# Reading the interface between a minibinder and an HMA domain

The starting design is a 92-residue helical minibinder modelled against an HMA domain-containing protein from Acidobacteriaceae.

Target sequence: MFRRKFLQLATLASAGALAPMDALATVKTATYHVKGFSCITCATGLDTMLAKEKGIQSSKSTYPEGLVKVAYDPKQTNERSIVAFITDLGFTVDSNPA

Starting design: SFARRMSREVRRLIRRSRNRRVRRQARRLLRFLRRPLSRHEMHGLLHALLVLILRDQGSPEEEFYRREFRKFVERERGEFSPDILEFLRDVA

In silico complex, binder last:
């Protein structure tokens, strides 16, 4: 019956409403079709480099499909910068249909 | 540019790594970034950096990515200058 430590923390920690929801309010996603993936490790290499860029929260690239899904903070970066980064690494970004 | 973005990460690896072999290989990689590179050479060097990062971390994934890198290097070997090919083979 004394397994309620988490309930007490949850009850006392209403400060969650004071914590800014900046992670929720600042994340956008974009998906790109990328050409130039010659092997699975190119996709991982791109994700590794993207993750080090300012404003990038996460990246998931798929091989051989070439889909790159990027979560980013629009206050720190934008899609034009993300596309320029991918292009700088020697990949080609196809236009996305709406 | 490729050179600028890669050099930043390669210098970070050299600065932080406690692995003498990784630092030596990363310093050689950095020198290749000072010259014009083909698209195949750019991707070869990006692959090499990924392997070096995993090697530095002692990651169990390093063996998988190193093997895939070796396949790429030998499949594409005609696309590399001789000195870059020698380097890519050394990392793989």
């Amino acid at each position: 019956m004394f397994r309620r430590k988490f309930l007490q923390l949850a009850t006392l920690a209403s400060a969650g409403a004071l914590a800014p929801m900046d992670a929720l309010a600042t994340v956008k996603t974009a998906t790109y079709h990328v050409k130039g993936f010659s092997c699975i490790t190119c996709a991982t290499g791109l994700d590794t480099m993207l993750a080090k860029e300012k404003g990038i929260q996460s990246s998931k690239s798929t091989y051989p499909e070439g889909l790159v899904k990027v979560a980013y903070d629009p206050k720190q970066t934008n899609e034009r910068s993300i596309v320029a980064f991918i292009t700088d690494l020697g990949f080609t970004v196809d236009s996305n249909p709406a | 540019s490729f050179a600028r973005r890669m050099s930043r990460e390669v210098r970070r690896l050299i600065r932080r790594s406690r692995n003498r072999r990784v630092r030596r290989q990363a310093r050689r990689l950095l020198r290749f970034l000072r010259r014009p590179l083909s698209r195949h050479e750019m991707h070869g060097l990006l692959h090499a950096l990924l392997v070096l990062i995993l090697r530095d971390q002692g990651s169990p994934e390093e063996e998988f990515y190193r093997r895939e890198f070796r396949k790429f290097v030998e499949r594409e070997r005609g696309e590399f200058s001789p000195d870059i090919l020698e380097f890519l083979r050394d990392v793989a």

Three binder helices meet the target. In helix 1, Phe2 rests against target Leu89, and Arg5 forms salt bridges with target Glu53 and Asp88. In helix 3, His43 and Leu46 lie against target Phe91, while His47 hydrogen-bonds to target Thr41. Helix 4 runs along target Ser38, Ile40, Thr41 and Thr44.

All structures and changes in binding described here are computed, and none has been checked by measurement. Each mutant is built from, and compared with, the best design so far. Replacements always refer to the binder.

## 1. Y65Q+E68L

Problem: How does Y65Q+E68L, both in helix 4, compare with the starting design?

Solution: It underperforms in silico and is set aside. Tyr65 lies against target Thr41 and Thr44 and hydrogen-bonds to the latter, whereas glutamine only grazes them. Leu68 keeps the glutamate's contacts with target Ile40 and Thr41, so losing the tyrosine is the likelier cause.

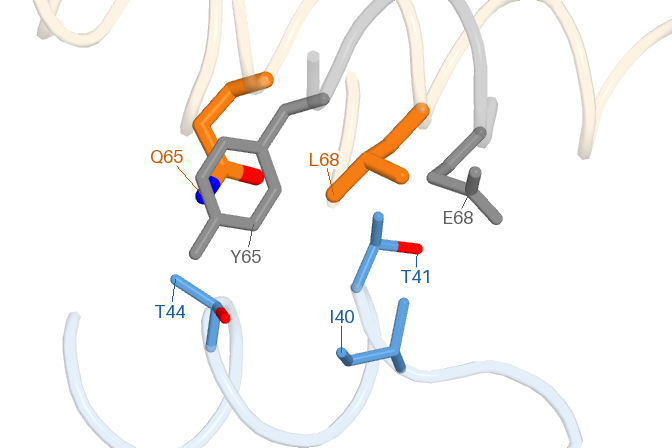
Y65Q+E68L beside target Ile40, Thr41 and Thr44, with old side chains gray, new ones orange and target residues blue. Only one of the repeated predictions is pictured each time, with dashes for its possible hydrogen bonds; the text counts only contacts that most of the models share.

## 2. Q25N+F72K

Problem: What follows from Q25N+F72K, in helices 2 and 4?

Solution: Predicted affinity increases, and both replacements are carried forward. Phe72 merely rests against target Ser38, while lysine hydrogen-bonds to it, plausibly a better match for this polar loop residue. Position 25 has no steady target contact either way. The gain comes despite losing binder Glu9's salt bridge to target Lys52 and binder Arg75's bond to the target Ser38 backbone.

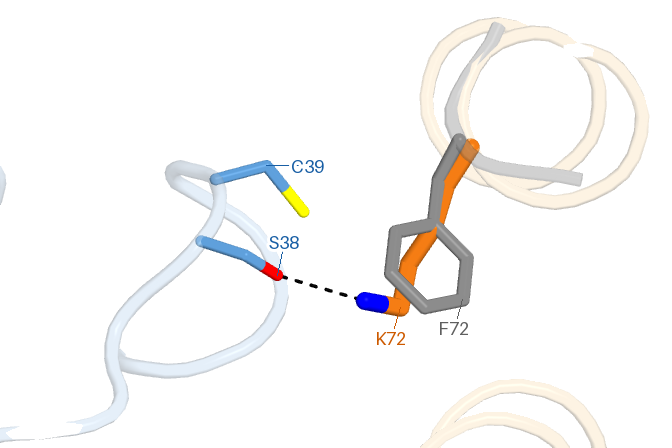
F72K beside target Ser38 and Cys39.

## 3. R5L+H43Q

Problem: How does R5L+H43Q, in helices 1 and 3, fare?

Solution: It is a far poorer predicted binder and is dropped. Leucine still touches target Phe85 but cannot make Arg5's salt bridges to target Glu53 and Asp88. Gln43 gives up the histidine's hydrogen bonds to the target backbone at Leu89 and Gly90, and only brushes target Phe91. Either loss could matter.

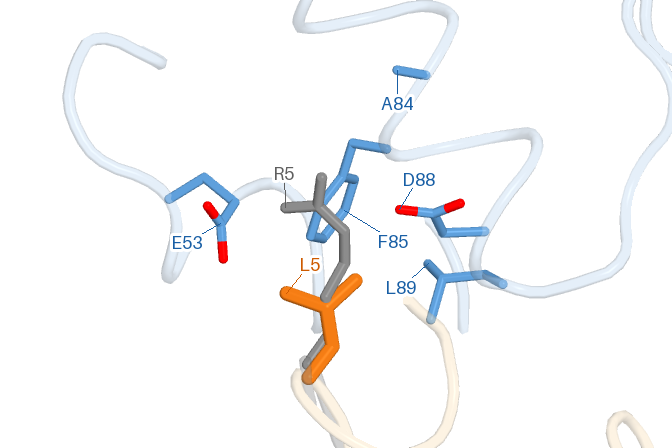
R5L beside target Glu53, Phe85, Asp88 and Leu89.

## 4. I53D+R75E

Problem: I53D+R75E places acids in helices 3 and 4. What happens?

Solution: The mutant is inferior by the score and is not kept. Asp53 gains a salt bridge to target Lys52, which isoleucine hardly reaches, while Glu75 loses the arginine's faint contact with target Ser38 and Cys39. These contacts do not readily explain the decline, but they show that a new salt bridge guarantees nothing.

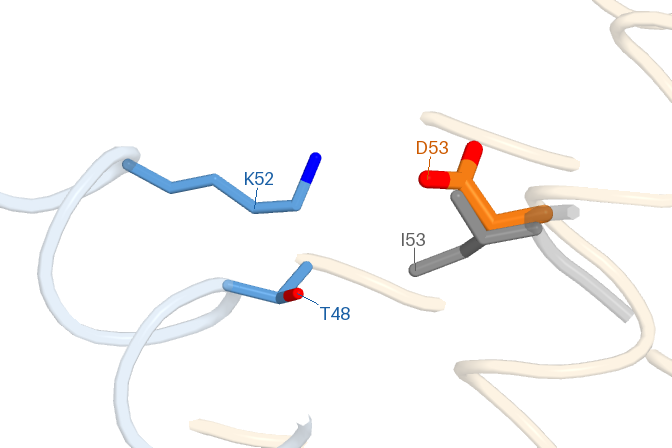
I53D beside target Thr48 and Lys52.

## 5. F2Y+R5K

Problem: What is the effect of F2Y+R5K, at the start of helix 1?

Solution: Predicted affinity decreases sharply, so the pair is discarded. Phe2 normally sits against target Leu89, and Arg5 bridges target Glu53 and Asp88. The mutant cannot be placed reliably, leaving its contacts unknown. Lysine may be less able to span both acids, or the added hydroxyl may suit the leucine poorly.

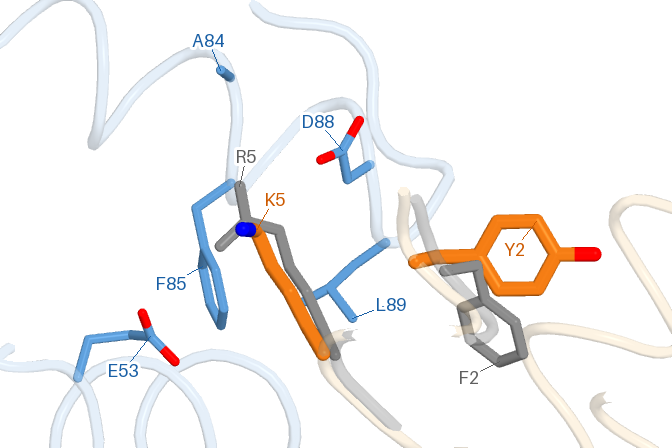
F2Y+R5K near target Glu53, Phe85, Asp88 and Leu89.

## 6. R39P+H43K

Problem: How does helix 3 respond to R39P+H43K?

Solution: The mutant underperforms badly in silico and is left behind. Proline loses Arg39's hydrogen bond to the target Gly90 backbone. Lys43 still touches that glycine, but lacks the histidine's backbone bonds and its contact with target Phe91. Both replacements thus loosen the hold on one loop, which may explain the size of the drop.

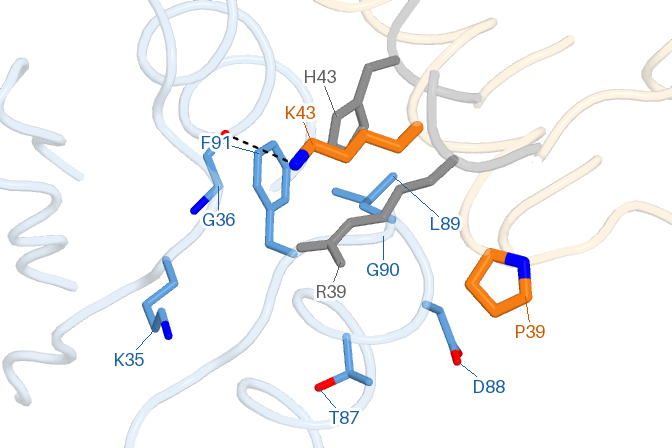
R39P+H43K beside target Leu89, Gly90 and Phe91.

## 7. M42Q+H47S

Problem: What does M42Q+H47S, both in helix 3, do?

Solution: It is a far better predicted binder and becomes the best design so far. Ser47 keeps the hydrogen bond to target Thr41 while shedding the histidine's other contacts. Position 42 is peripheral before and after. New contacts form between binder His43 and target Cys42, binder Leu46 and target Gly45, and binder Leu50 and target Thr41. The small serine may let the helix settle closer, although neither replacement is tested alone.

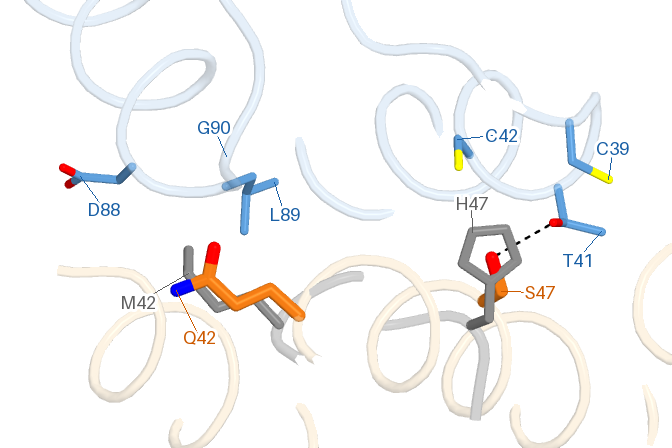
M42Q+H47S beside target Cys39, Thr41, Cys42 and Gly90.

## 8. H43Y+E68S

Problem: How does H43Y+E68S, in helices 3 and 4, compare?

Solution: It is far inferior by the score and is not adopted. Tyr43 keeps the bond to the target Gly90 backbone, but trades contact with target Cys42 for Gly36 and Gly90. Ser68 only skims target Ile40, which glutamate contacts well. Binder Ser47 also loses its hydrogen bond to target Thr41 as neighbouring contacts rearrange, so the larger ring may be shifting helix 3.

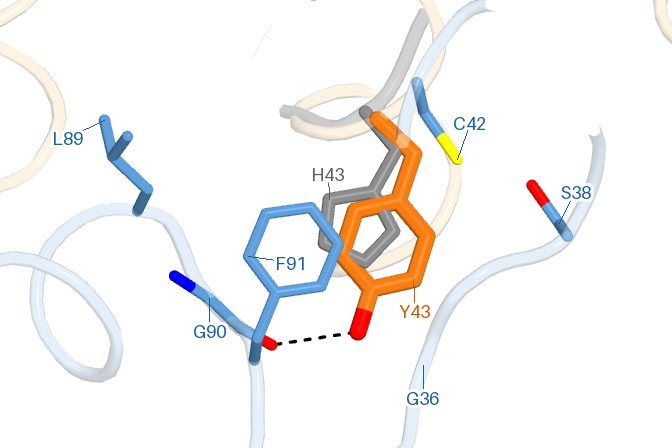
H43Y beside target Gly36, Cys42, Gly90 and Phe91.

## 9. L46R+F64Y

Problem: What comes of L46R+F64Y, in helices 3 and 4?

Solution: Predicted affinity decreases steeply, and the mutant is dropped. Binder Leu46 fits against target Gly45, Met49 and Phe91. Arginine keeps only Phe91 of these and adds a hydrogen bond to the target Leu89 backbone. Tyr64 touches target Ile40 as phenylalanine does, making the charge in a nonpolar patch the likelier problem.

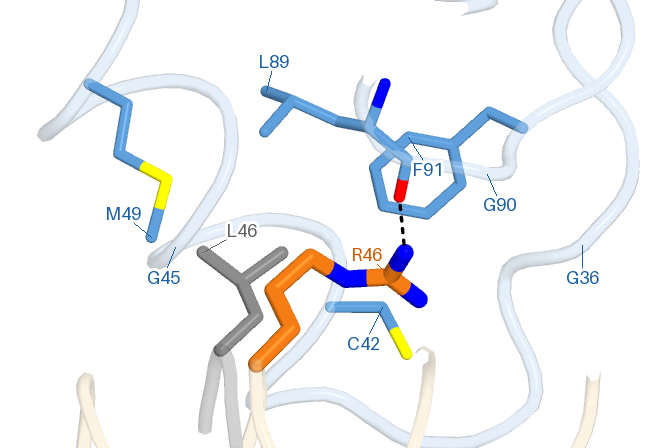
L46R beside target Gly45, Met49, Leu89 and Phe91.

## 10. M6I+F64L

Problem: How does M6I+F64L, in helices 1 and 4, perform?

Solution: It performs about equally in silico, so the best design so far stands. Ile6 makes firmer contact with target Met49 than methionine does, while Leu64 loses the phenylalanine's contact with target Ile40. The changes may cancel, or both may matter little.

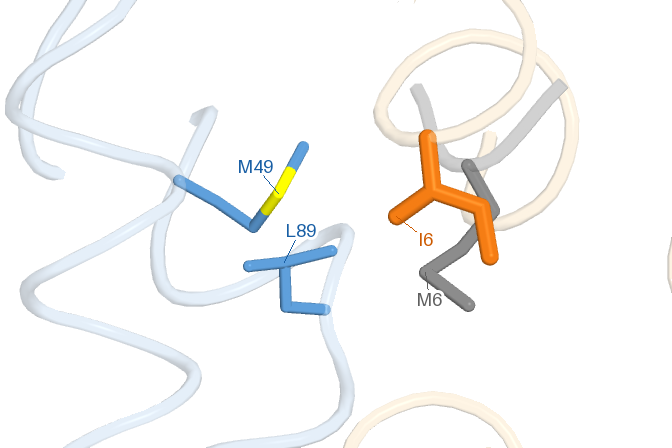
M6I beside target Met49 and Leu89.

## 11. L50S+R75K

Problem: What results from L50S+R75K, in helices 3 and 4?

Solution: This is a much poorer predicted binder and is not kept. Leu50 covers target Thr41, Thr44 and Gly45. Serine still touches Thr44 and hydrogen-bonds to the backbone of the other two, but probably cannot replace the lost nonpolar surface. Lys75 also loses the bond to the target Ser38 backbone, which Arg75 has regained in the best design so far.

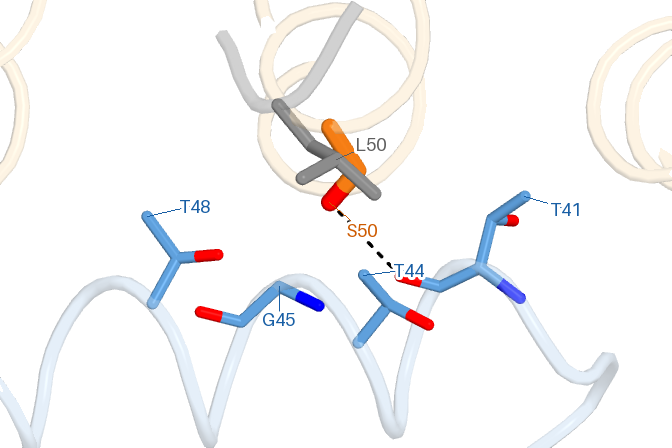
L50S beside target Thr41, Thr44 and Gly45.

## 12. L46Y+R75L

Problem: How does L46Y+R75L, in helices 3 and 4, fare?

Solution: It underperforms in silico by a wide margin and is set aside. Tyr46 keeps the leucine's partners, adds target Cys42 and Leu89, and hydrogen-bonds to the target backbone. However, binder His43 loses contact with target Cys42, and Leu75 cannot make the arginine's bond to target Ser38. The ring may crowd a site that leucine already fills.

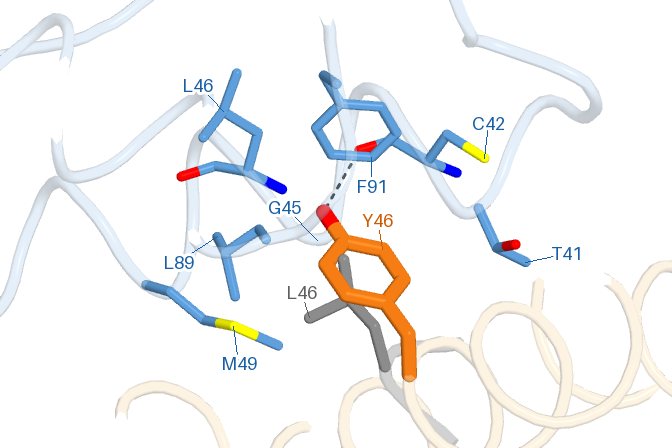
L46Y beside target Cys42, Gly45, Met49, Leu89 and Phe91.

## 13. L46V+S47Y

Problem: L46V+S47Y changes neighbours in helix 3. What is the outcome?

Solution: Predicted affinity decreases greatly, and the pair is discarded. No dependable binding arrangement emerges, so the new contacts are unknown. Valine may fall short of the leucine's partners, target Met49 and Phe91, while tyrosine may be too bulky where serine meets target Thr41.

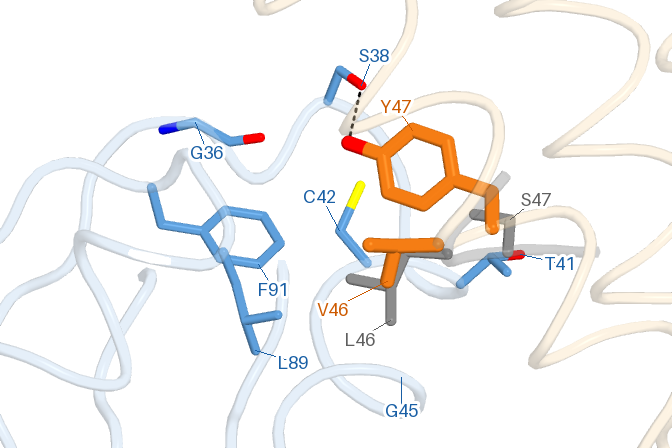
L46V+S47Y near target Thr41, Cys42, Gly45 and Phe91.

## 14. R8K+R12S

Problem: What does R8K+R12S, along helix 1, change?

Solution: Predicted affinity is essentially unchanged, and the replacements are not carried forward. Lys8 preserves the salt bridge to target Glu53. Ser12 removes a positive charge near target Lys52 without evident benefit, suggesting that this repulsion costs little.

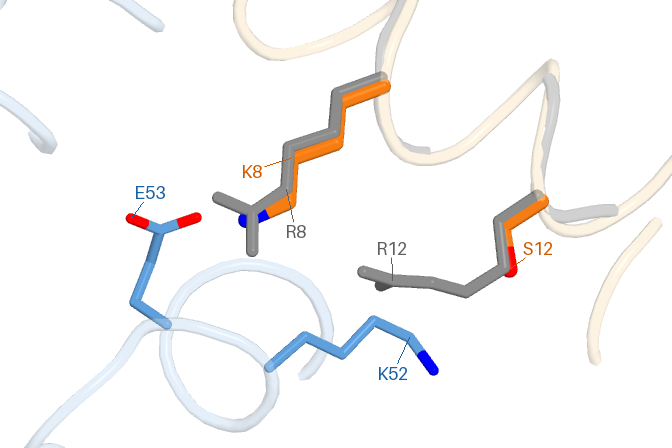
R8K+R12S beside target Lys52 and Glu53.

## 15. F2W+R5M

Problem: How does F2W+R5M, both in helix 1, compare?

Solution: It is inferior by the score and is dropped. Trp2 lies against target Asp88 and Leu89, and Met5 against both plus target Phe85. However, Arg5's salt bridges disappear, as do the backbone hydrogen bonds from binder positions 1 and 2 to target Asp88. Nonpolar contact seems a poor substitute beside this acid.

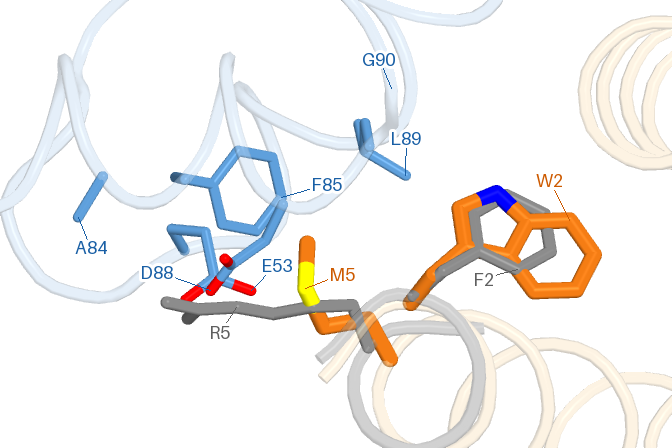
F2W+R5M beside target Glu53, Phe85, Asp88 and Leu89.

## 16. S7E+H43K

Problem: What is the effect of S7E+H43K, in helices 1 and 3?

Solution: The mutant is a comparable predicted binder, and the best design so far remains. Position 7 has no steady target contact either way. Lys43 keeps contact with target Phe91 and hydrogen-bonds to the target backbone at Gly36 instead of Gly90. Lysine is therefore tolerated here, so the loss in mutant 6 may reflect its proline or its different background.

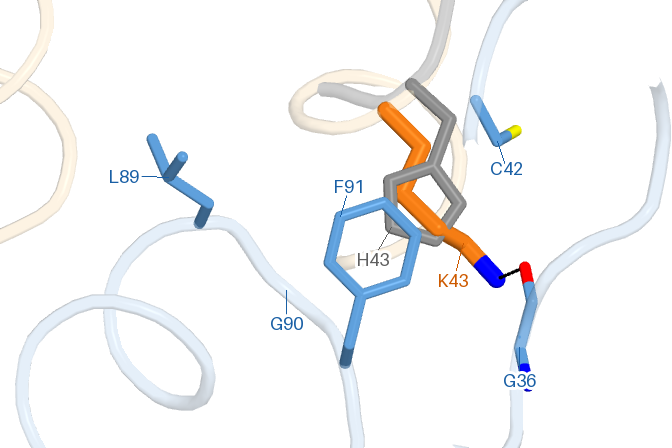
H43K beside target Gly36, Cys42, Gly90 and Phe91.

## 17. F2L+H43Y

Problem: How does F2L+H43Y, in helices 1 and 3, perform?

Solution: It underperforms heavily in silico and is not kept. Both new residues retain their predecessors' contacts, but binder Leu46 loses target Phe91, and binder Arg39 no longer rests against target Gly90. Tyrosine may disturb its neighbours, as suspected in mutant 8, though the contacts only partly explain so large a fall.

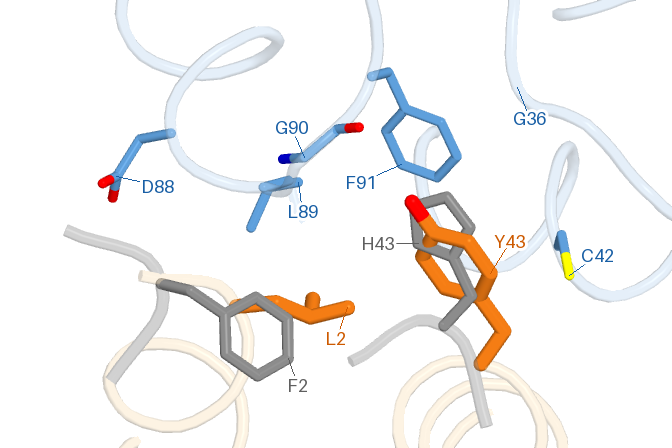
F2L+H43Y beside target Cys42, Asp88, Leu89, Gly90 and Phe91.

## What this target wants from a binder

The best design overall is mutant 7, carrying Q25N+M42Q+H47S+F72K. It is a far better predicted binder than the start, and its interface is modelled with confidence.

Final design: SFARRMSREVRRLIRRSRNRRVRRNARRLLRFLRRPLSRHEQHGLLSALLVLILRDQGSPEEEFYRREFRKKVERERGEFSPDILEFLRDVA

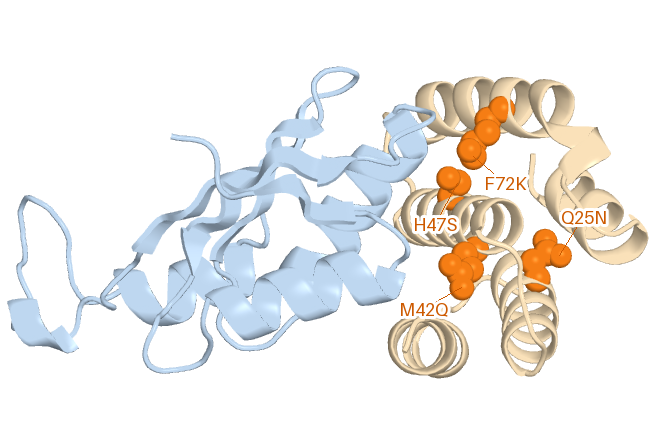
The final complex, with the target pale blue, the binder pale orange and side chains that differ from the start as orange spheres.

Because replacements come in pairs, preferences at single positions are inferences. At the centre, the predictions favor leucines at binder positions 46 and 50, covering target Thr41, Thr44, Gly45, Met49 and Phe91. Between them, position 47 appears to suit a small hydrogen-bonding residue such as serine. Position 43 suits histidine, or in one setting lysine, able to touch target Phe91 and bond to the nearby backbone.

Around this centre, the predictions favor binder Phe2 against target Leu89, Arg5 between target Glu53 and Asp88, and Arg39 at target Gly90. In helix 4, they favor Tyr65 at target Thr44, with Lys72 and Arg75 donating hydrogen bonds to target Ser38. Binder positions 6, 7, 8, 12 and 64 look more forgiving.

The predictions argue against tyrosine at binder positions 43, 46 or 47, charge at 46, shrinking Leu50 and replacing Arg5. Added hydrogen bonds or contacts do not appear to compensate for disturbing the close fit of helix 3.